Engineer: Which surface does this 93-residue minibinder cover on its target, a bacterial secreted protein or possibly one domain of it?

Target: MKAWRASVGALLLMAGTASAATVQDHRCLSGGRNDRIHLEWRWLAGGGADVRYAGQRERLTLRRVSMETTVLAEDRPYQFDSVWEERIDGRLNGRYRLSTQGALVLDLSYERARDGRTTAFHDDPEAWQEDGCHWPGAEPPTAASGGLD

Starting binder: MIEKLLEGVRGDLTEEEFEIFKEFVEEGLRTGDFEEAAKKVDLKTLGKLAAVVSAWLKKVEATGEEREEYDRIDFAMADVLELEQFRLYRRRR

Modelled complex:
Amino acid sequence: MKAWRASVGALLLMAGTASAATVQDHRCLSGGRNDRIHLEWRWLAGGGADVRYAGQRERLTLRRVSMETTVLAEDRPYQFDSVWEERIDGRLNGRYRLSTQGALVLDLSYERARDGRTTAFHDDPEAWQEDGCHWPGAEPPTAASGGLD
Amino acid sequence: MIEKLLEGVRGDLTEEEFEIFKEFVEEGLRTGDFEEAAKKVDLKTLGKLAAVVSAWLKKVEATGEEREEYDRIDFAMADVLELEQFRLYRRRR
């Protein structure tokens, strides 16, 4: 079932929009075969995050399950390692493992829950703009738009 | 519960760093907002605090509400530090 064929406008009519978490910042990443998958990672106030794939309208809310801070060298930015769950309709769809240091994404991987397959992403700073990530001409992923399938 | 955390990290901090950490924790408890409290700590000190607490949490035997409170404090420091370092180093490009 394709996610974007669902009830048009239902999300725009919800009275609960006043409770949306504030976006703190974002990162832009690309990966997969031929670098064709493009992902906007947003940091949300209160320790949250969401992702959106280029060409998709849906955002997938993530829940952090671990966070670790490591000193690599006294005069270098610290390394942060976090694991985030992506759930769709309450079911685990996959996990993101993110490692960062300063402005660098050292590693981002997505492991799909149903079969354990992974997709690797790398930082794509050329897509970064203050108001979000921009990939001109990106086509939406095919029908399985809830996470990476 | 807070006393265990403070005692646990004291040996890894200078007296100045420890007082900064204690003031940060106390402000977060008073206001309910550890992220805002962490933003008041200078970035270098905050980084040391986050690393020391992260290391301590690997060793501590804590579960349930006790562990959740430690994580709340730790994750708030890490979140602030990560975002500020990203912003700082991004501008150098």

Analyst: It covers several strands and adjoining loops, mainly with its fourth and fifth helices. The target offers hydrophobic Trp43, Met67 and Phe80 alongside charged Asp25, Arg64 and Glu68. All structures and binding changes here are computed, not measured.

Engineer: Does the first step, S54T+L83F, bind more tightly or more loosely than the start?

Analyst: More tightly, by prediction, so it becomes the parent, the design that further swaps build on. Binder Thr54 keeps serine's hydrogen bond to the target's Thr69 backbone and adds packing against target Glu68. Binder Phe83, like leucine, lies against target Gln24 and Trp43. Either the added methyl or the broader ring may improve the fit.

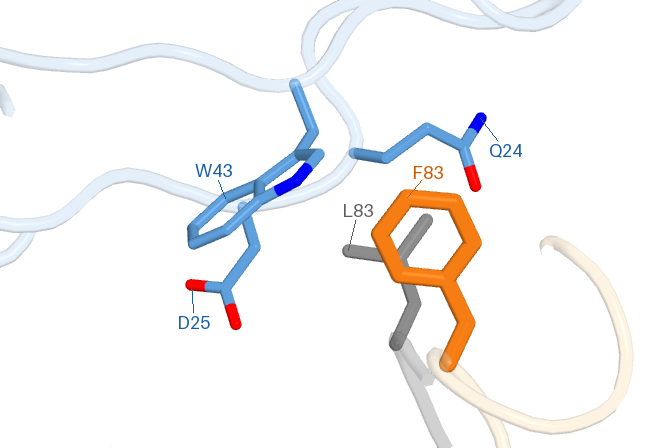
L83F beside target Gln24, Asp25 and Trp43, with the old side chain gray, the new one orange and the target blue. Only one of the repeated predictions is pictured each time, with dashes for its possible hydrogen bonds; some don't hold up in repeat predictions, and the text doesn't count them.

Engineer: What would you expect Y89W to do to binding?

Analyst: Probably weaken it, so the parent stays. Both rings, at the end of the binder's fifth helix, meet target Pro77, Gly102 and Ala103. The contacts don't explain the loss.

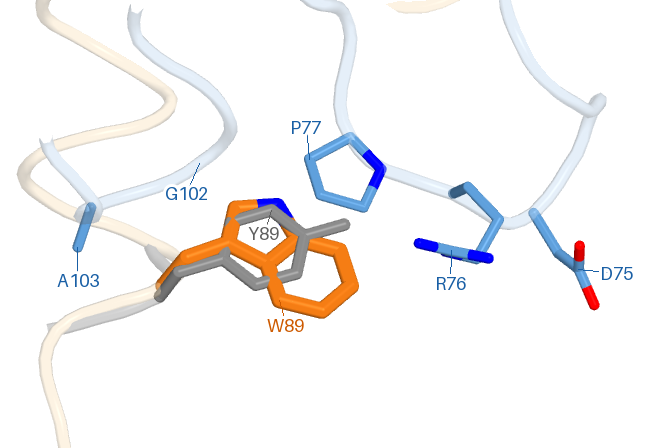
Y89W with target Pro77, Gly102 and Ala103.

Engineer: Pick the word for A51E+E82D: stronger or weaker?

Analyst: Much weaker, as modelled, and it is dropped. In the parent, binder Ala51 grazes target Thr69 and Val71, while binder Glu82 rests on target Phe80 and hydrogen-bonds to Thr100. The variant cannot be placed reliably, so crowding at 51 and lost reach at 82 are only guesses.

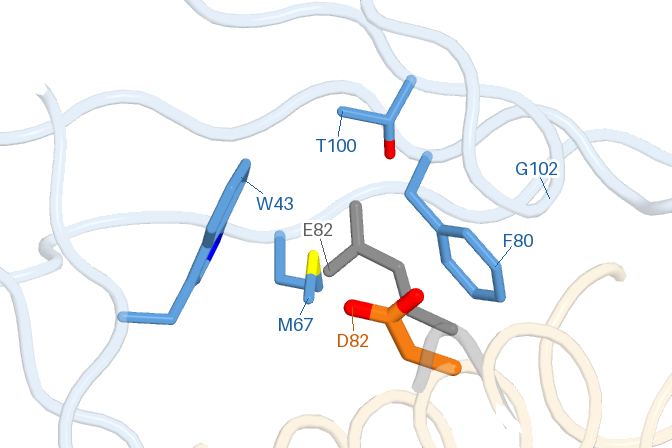
E82D among target Trp43, Met67, Phe80 and Thr100.

Engineer: Is E82A+F83L predicted to strengthen or weaken binding?

Analyst: To weaken it greatly, so neither swap stays. There is no trustworthy pose to read. Leucine merely restores the starting residue, which casts suspicion on alanine, probably too short to reach target Phe80 and Thr100, but the step doesn't separate them.

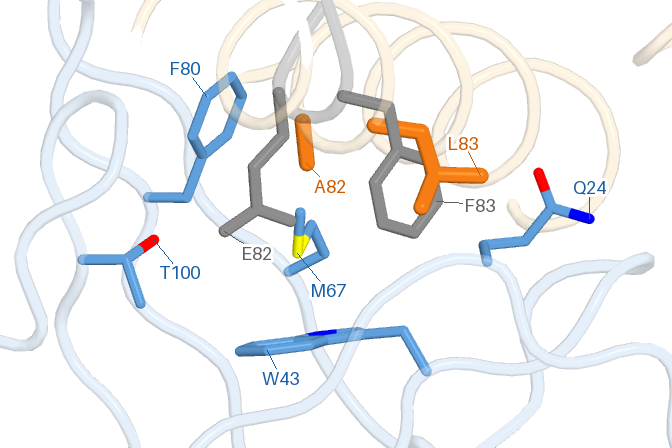
E82A+F83L with target Gln24, Trp43, Phe80 and Thr100.

Engineer: Does F86A bind more tightly or more loosely than the parent?

Analyst: Far more loosely in the prediction, and it is rejected. Binder Phe86, on the fifth helix, covers target Asp25, Trp43 and Thr100, whereas alanine only brushes Gly102 and Ala103. Binder Thr54 also loses its hydrogen bond. The ring apparently fills space that a methyl cannot.

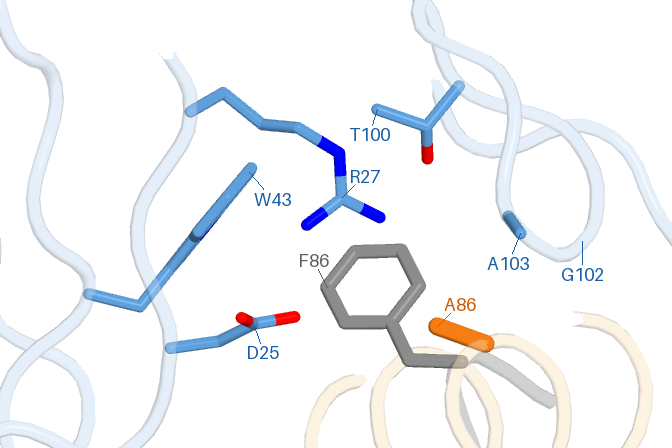
F86A with target Asp25, Trp43, Thr100, Gly102 and Ala103.

Engineer: What should E82M do, if anything?

Analyst: It is expected to strengthen binding, and it joins the parent. Binder residue 82 gives up its hydrogen bond to target Thr100 but now nestles against Trp43 and Met67 as well as Phe80. A flexible nonpolar chain likely suits this greasy patch better than a carboxylate, which is costly to remove from water.

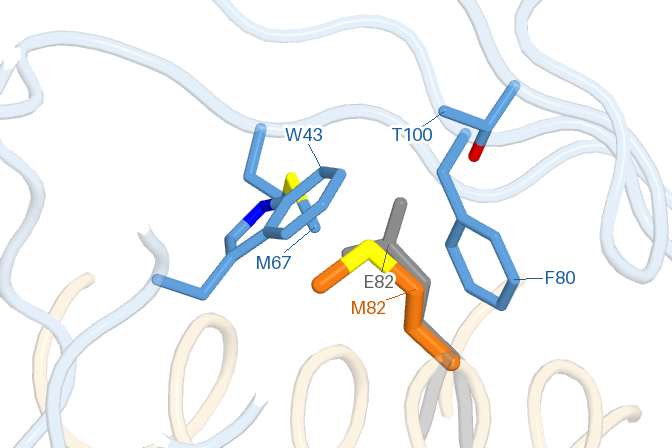
E82M among target Trp43, Met67, Phe80 and Thr100.

Engineer: Stronger or weaker for A78L+F86A?

Analyst: Much weaker, by prediction, so the parent holds. Binder Leu78 adds target Thr69 to alanine's contacts with Met67 and Phe80, but removing the binder's ring at 86 gives up target Asp25 and Trp43. The binder shifts, and its Ala50 and Thr54 lose packing. F86A was already costly alone, while leucine's own effect is unclear.

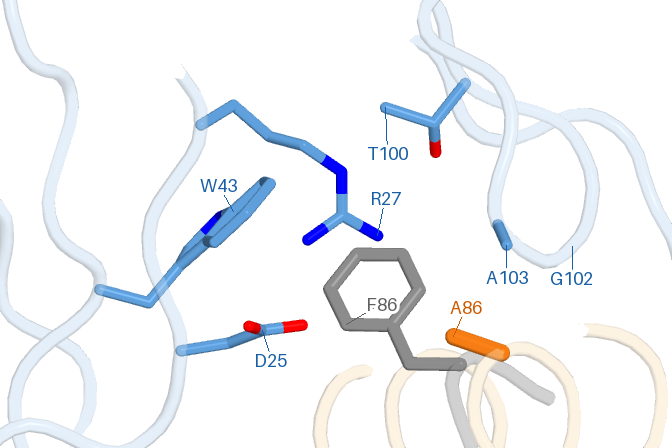
F86A near target Asp25, Arg27, Trp43, Gly102 and Ala103.

Engineer: Is F75I+R91E predicted to strengthen binding or weaken it?

Analyst: To weaken it sharply, and it is discarded. Binder Phe75 lies across target Arg64, Ser66 and Met67, a strand that isoleucine hardly reaches. Hydrogen bonds to the target's Thr69 and Tyr78 backbones also vanish. Binder loop residue 91 has no lasting contact either way. Isoleucine's branching or the charge reversal could be responsible.

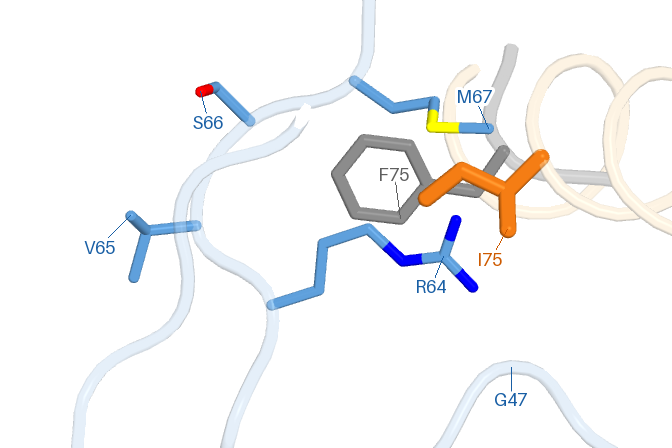
F75I beside target Arg64, Ser66 and Met67.

Engineer: Does G47L+T54Y hold the target more tightly or more loosely?

Analyst: Much more loosely, as computed, so both fourth-helix swaps are dropped. Binder Leu47 reaches target Val71 and Tyr78, which glycine only skimmed. Binder Tyr54 hydrogen-bonds to target Glu68 but forfeits the bond to Thr69's backbone, and binder Ala50 and Lys58 lose packing. The added bulk may prop the helix away.

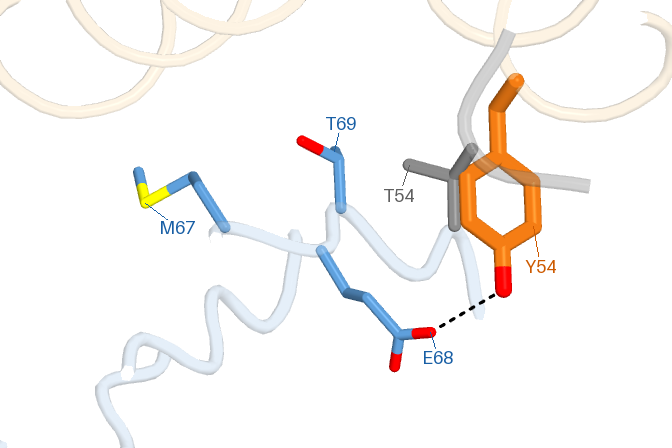
T54Y with target Met67, Glu68 and Thr69.

Engineer: What do you expect from F83M+F86H?

Analyst: Probably weaker binding, leaving the parent unchanged. Binder Met83 still meets target Gln24 and Trp43. Binder His86 retains target Asp25 and Trp43, even hydrogen-bonding to the aspartate, but binder Met82 loses touch with that tryptophan. The phenylalanines may offer packing that the new polar bond cannot repay.

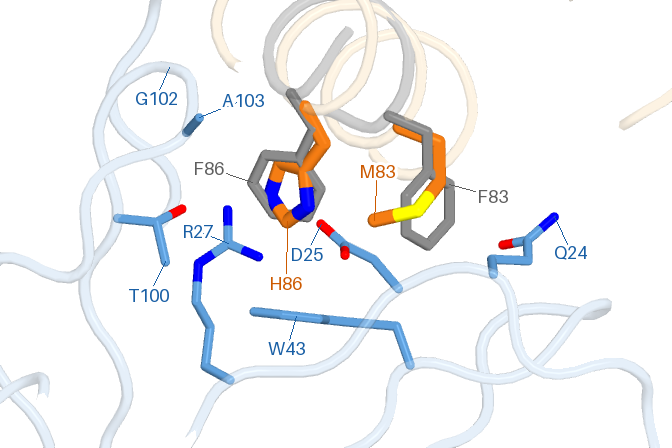
F83M+F86H with target Gln24, Asp25 and Trp43.

Engineer: Which word fits D74N+L81A, stronger or weaker?

Analyst: Stronger, by prediction, and this is the new parent. Binder Asp74 scarcely met target Met67, but asparagine, whose amide can donate a hydrogen bond, bonds to its backbone. Binder Ala81 keeps target Phe80 and releases Tyr78, which binder Leu43 and the Lys44 backbone now engage. Binder Ala51 also settles on target Thr69. A smaller residue at 81 may let the fourth helix approach, though either swap could supply the gain.

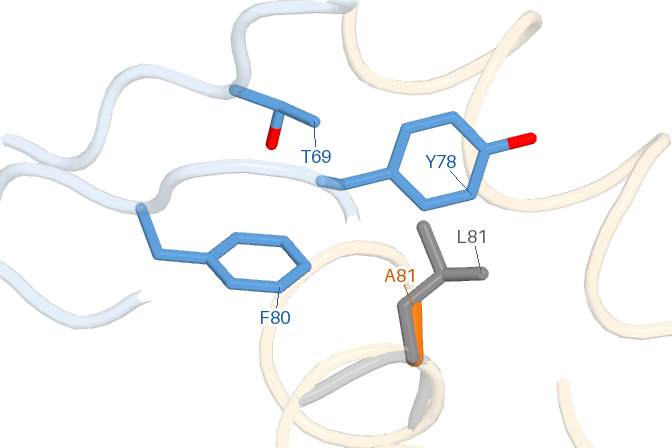
L81A beside target Thr69, Tyr78 and Phe80.

Engineer: Is D79E predicted to strengthen or weaken binding?

Analyst: Neither; predicted binding stays about the same, and the binder keeps Asp79. Both acids form a salt bridge with target Arg64, whose flexibility probably accommodates either length.

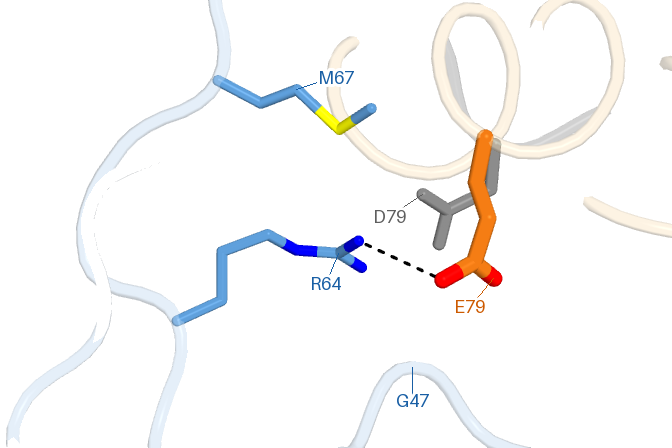
D79E with target Gly47, Arg64 and Met67.

Engineer: Is K58Y+Y89L tighter or looser than the parent?

Analyst: Neither, as modelled, so it isn't adopted. Binder Tyr58 replaces lysine's salt bridge to target Glu68 with a hydrogen bond and packing. Binder Leu89 keeps target Pro77 and Gly102 but loses Ala103, which binder Phe86 picks up. These may be roughly even trades.

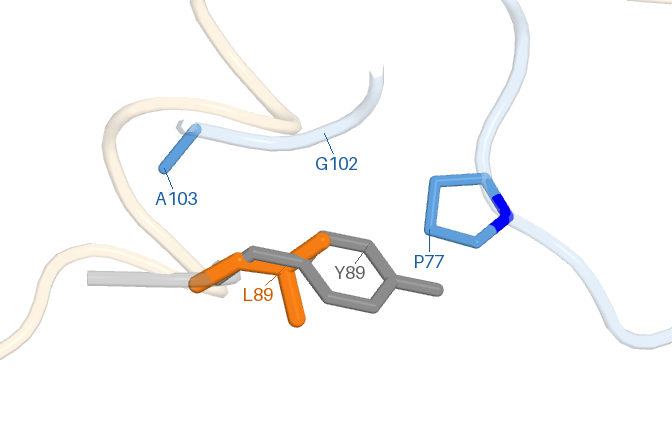
Y89L against target Pro77, Gly102 and Ala103.

Engineer: What effect would you expect from F86P?

Analyst: Probably a large weakening, so the binder keeps Phe86. Its contacts with target Asp25, Trp43 and Thr100 go, proline makes no stable replacement, and binder Met82 slips off target Trp43. Lacking a backbone amide hydrogen, proline may also distort the helix.

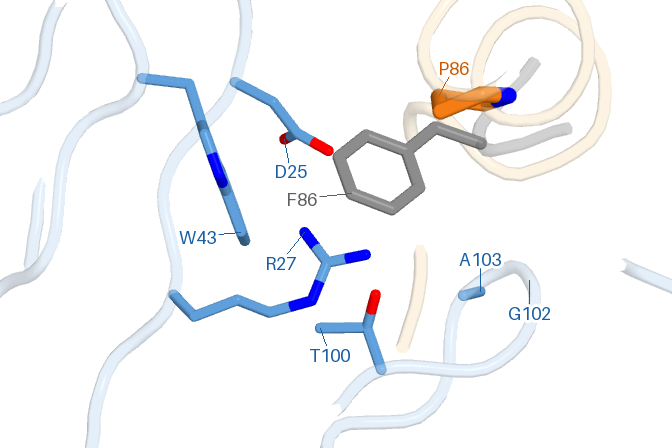
F86P near target Asp25, Trp43 and Thr100.

Engineer: Stronger or weaker with A81V+Y89W?

Analyst: About equal in the prediction, and the parent stays. Binder Val81 touches target Tyr78 as well as Phe80, while binder Leu43 loses that tyrosine. Binder Trp89 keeps target Pro77 and Gly102 but not Ala103. Why tryptophan is tolerated here, after hurting alone, isn't evident from the contacts.

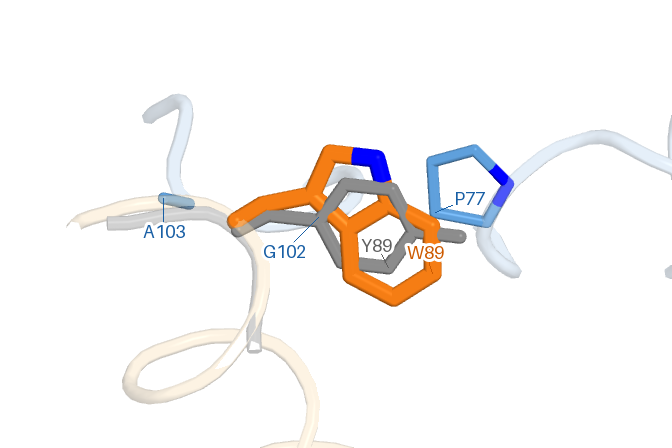
Y89W beside target Pro77, Gly102 and Ala103.

Engineer: Is A50N+A81I predicted to strengthen or weaken binding?

Analyst: To weaken it, so it is set aside. Binder Asn50 adds a hydrogen bond to target Thr69, and binder Ile81 adds contact with target Tyr78. However, binder Leu43, Lys44 and Ala51 lose their hold on those same residues. The larger side chains seem to displace their neighbours.

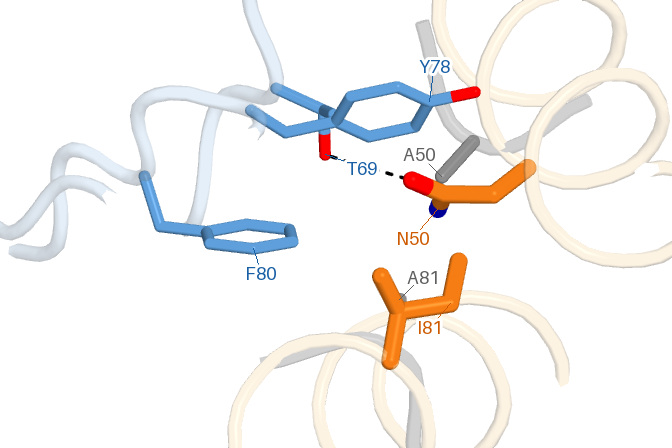
A50N+A81I with target Thr69, Tyr78 and Phe80.

Engineer: Does R90L bind more tightly or more loosely?

Analyst: It is computed to bind about as well, and isn't kept. Either side chain in this binder loop only grazes target Ala103, so its chemistry probably matters little.

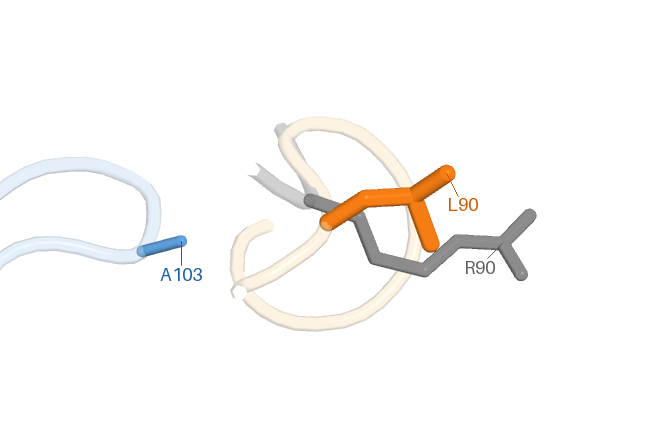
R90L near target Ala103.

Engineer: What would you expect F75A+Y89F to do to binding?

Analyst: Probably nothing, so the parent stands. Binder Phe89 keeps tyrosine's contacts with target Pro77, Gly102 and Ala103, suggesting the hydroxyl is dispensable. Binder Ala75 abandons target Ser66 and Met67 and only brushes Arg64. Losing that ring is therefore unlikely to explain F75I+R91E by itself.

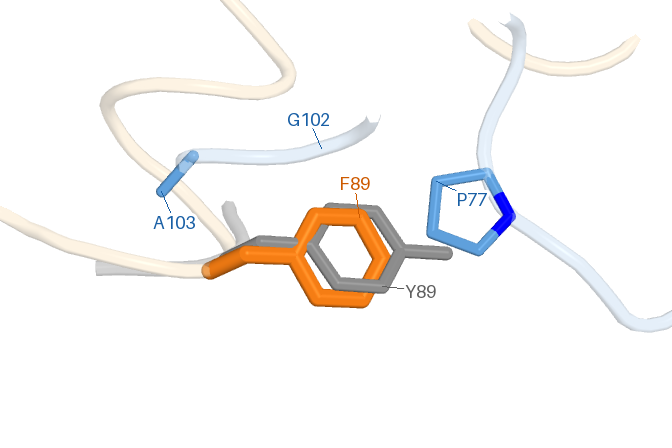
Y89F with target Pro77, Gly102 and Ala103.

Engineer: Which design comes out best overall?

Analyst: The one carrying S54T+D74N+L81A+E82M+L83F. It is predicted to bind far better than the start, with a confidently modelled interface.

Final binder: MIEKLLEGVRGDLTEEEFEIFKEFVEEGLRTGDFEEAAKKVDLKTLGKLAAVVTAWLKKVEATGEEREEYDRINFAMADVAMFEQFRLYRRRR

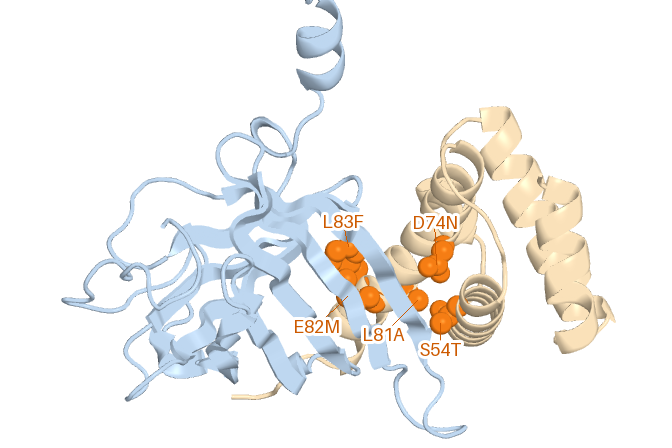
The final complex, with the target pale blue, the binder pale orange and side chains that differ from the start as orange spheres.

Engineer: What does this target want from a binder?

Analyst: The predictions favor hydrophobic coverage of target Trp43, Met67 and Phe80. The clearest evidence is for a long nonpolar Met82 and an aromatic Phe86 on the binder, with Phe83 supported only as part of a pair. Around that core, binder Thr54, Asn74 and Gln85 hydrogen-bond to the target's backbone, and either acid at binder position 79 pairs with target Arg64.

They also favor keeping binder positions 47, 50, 51, 54 and 81 compact, although that evidence comes from paired swaps. Binder positions 58, 75, 89 and 90 accept some substitutions. The changes to avoid are removing the ring at 86 and, less certainly, shortening 82 or adding bulk where the fourth helix meets the target, even when that bulk brings a new hydrogen bond.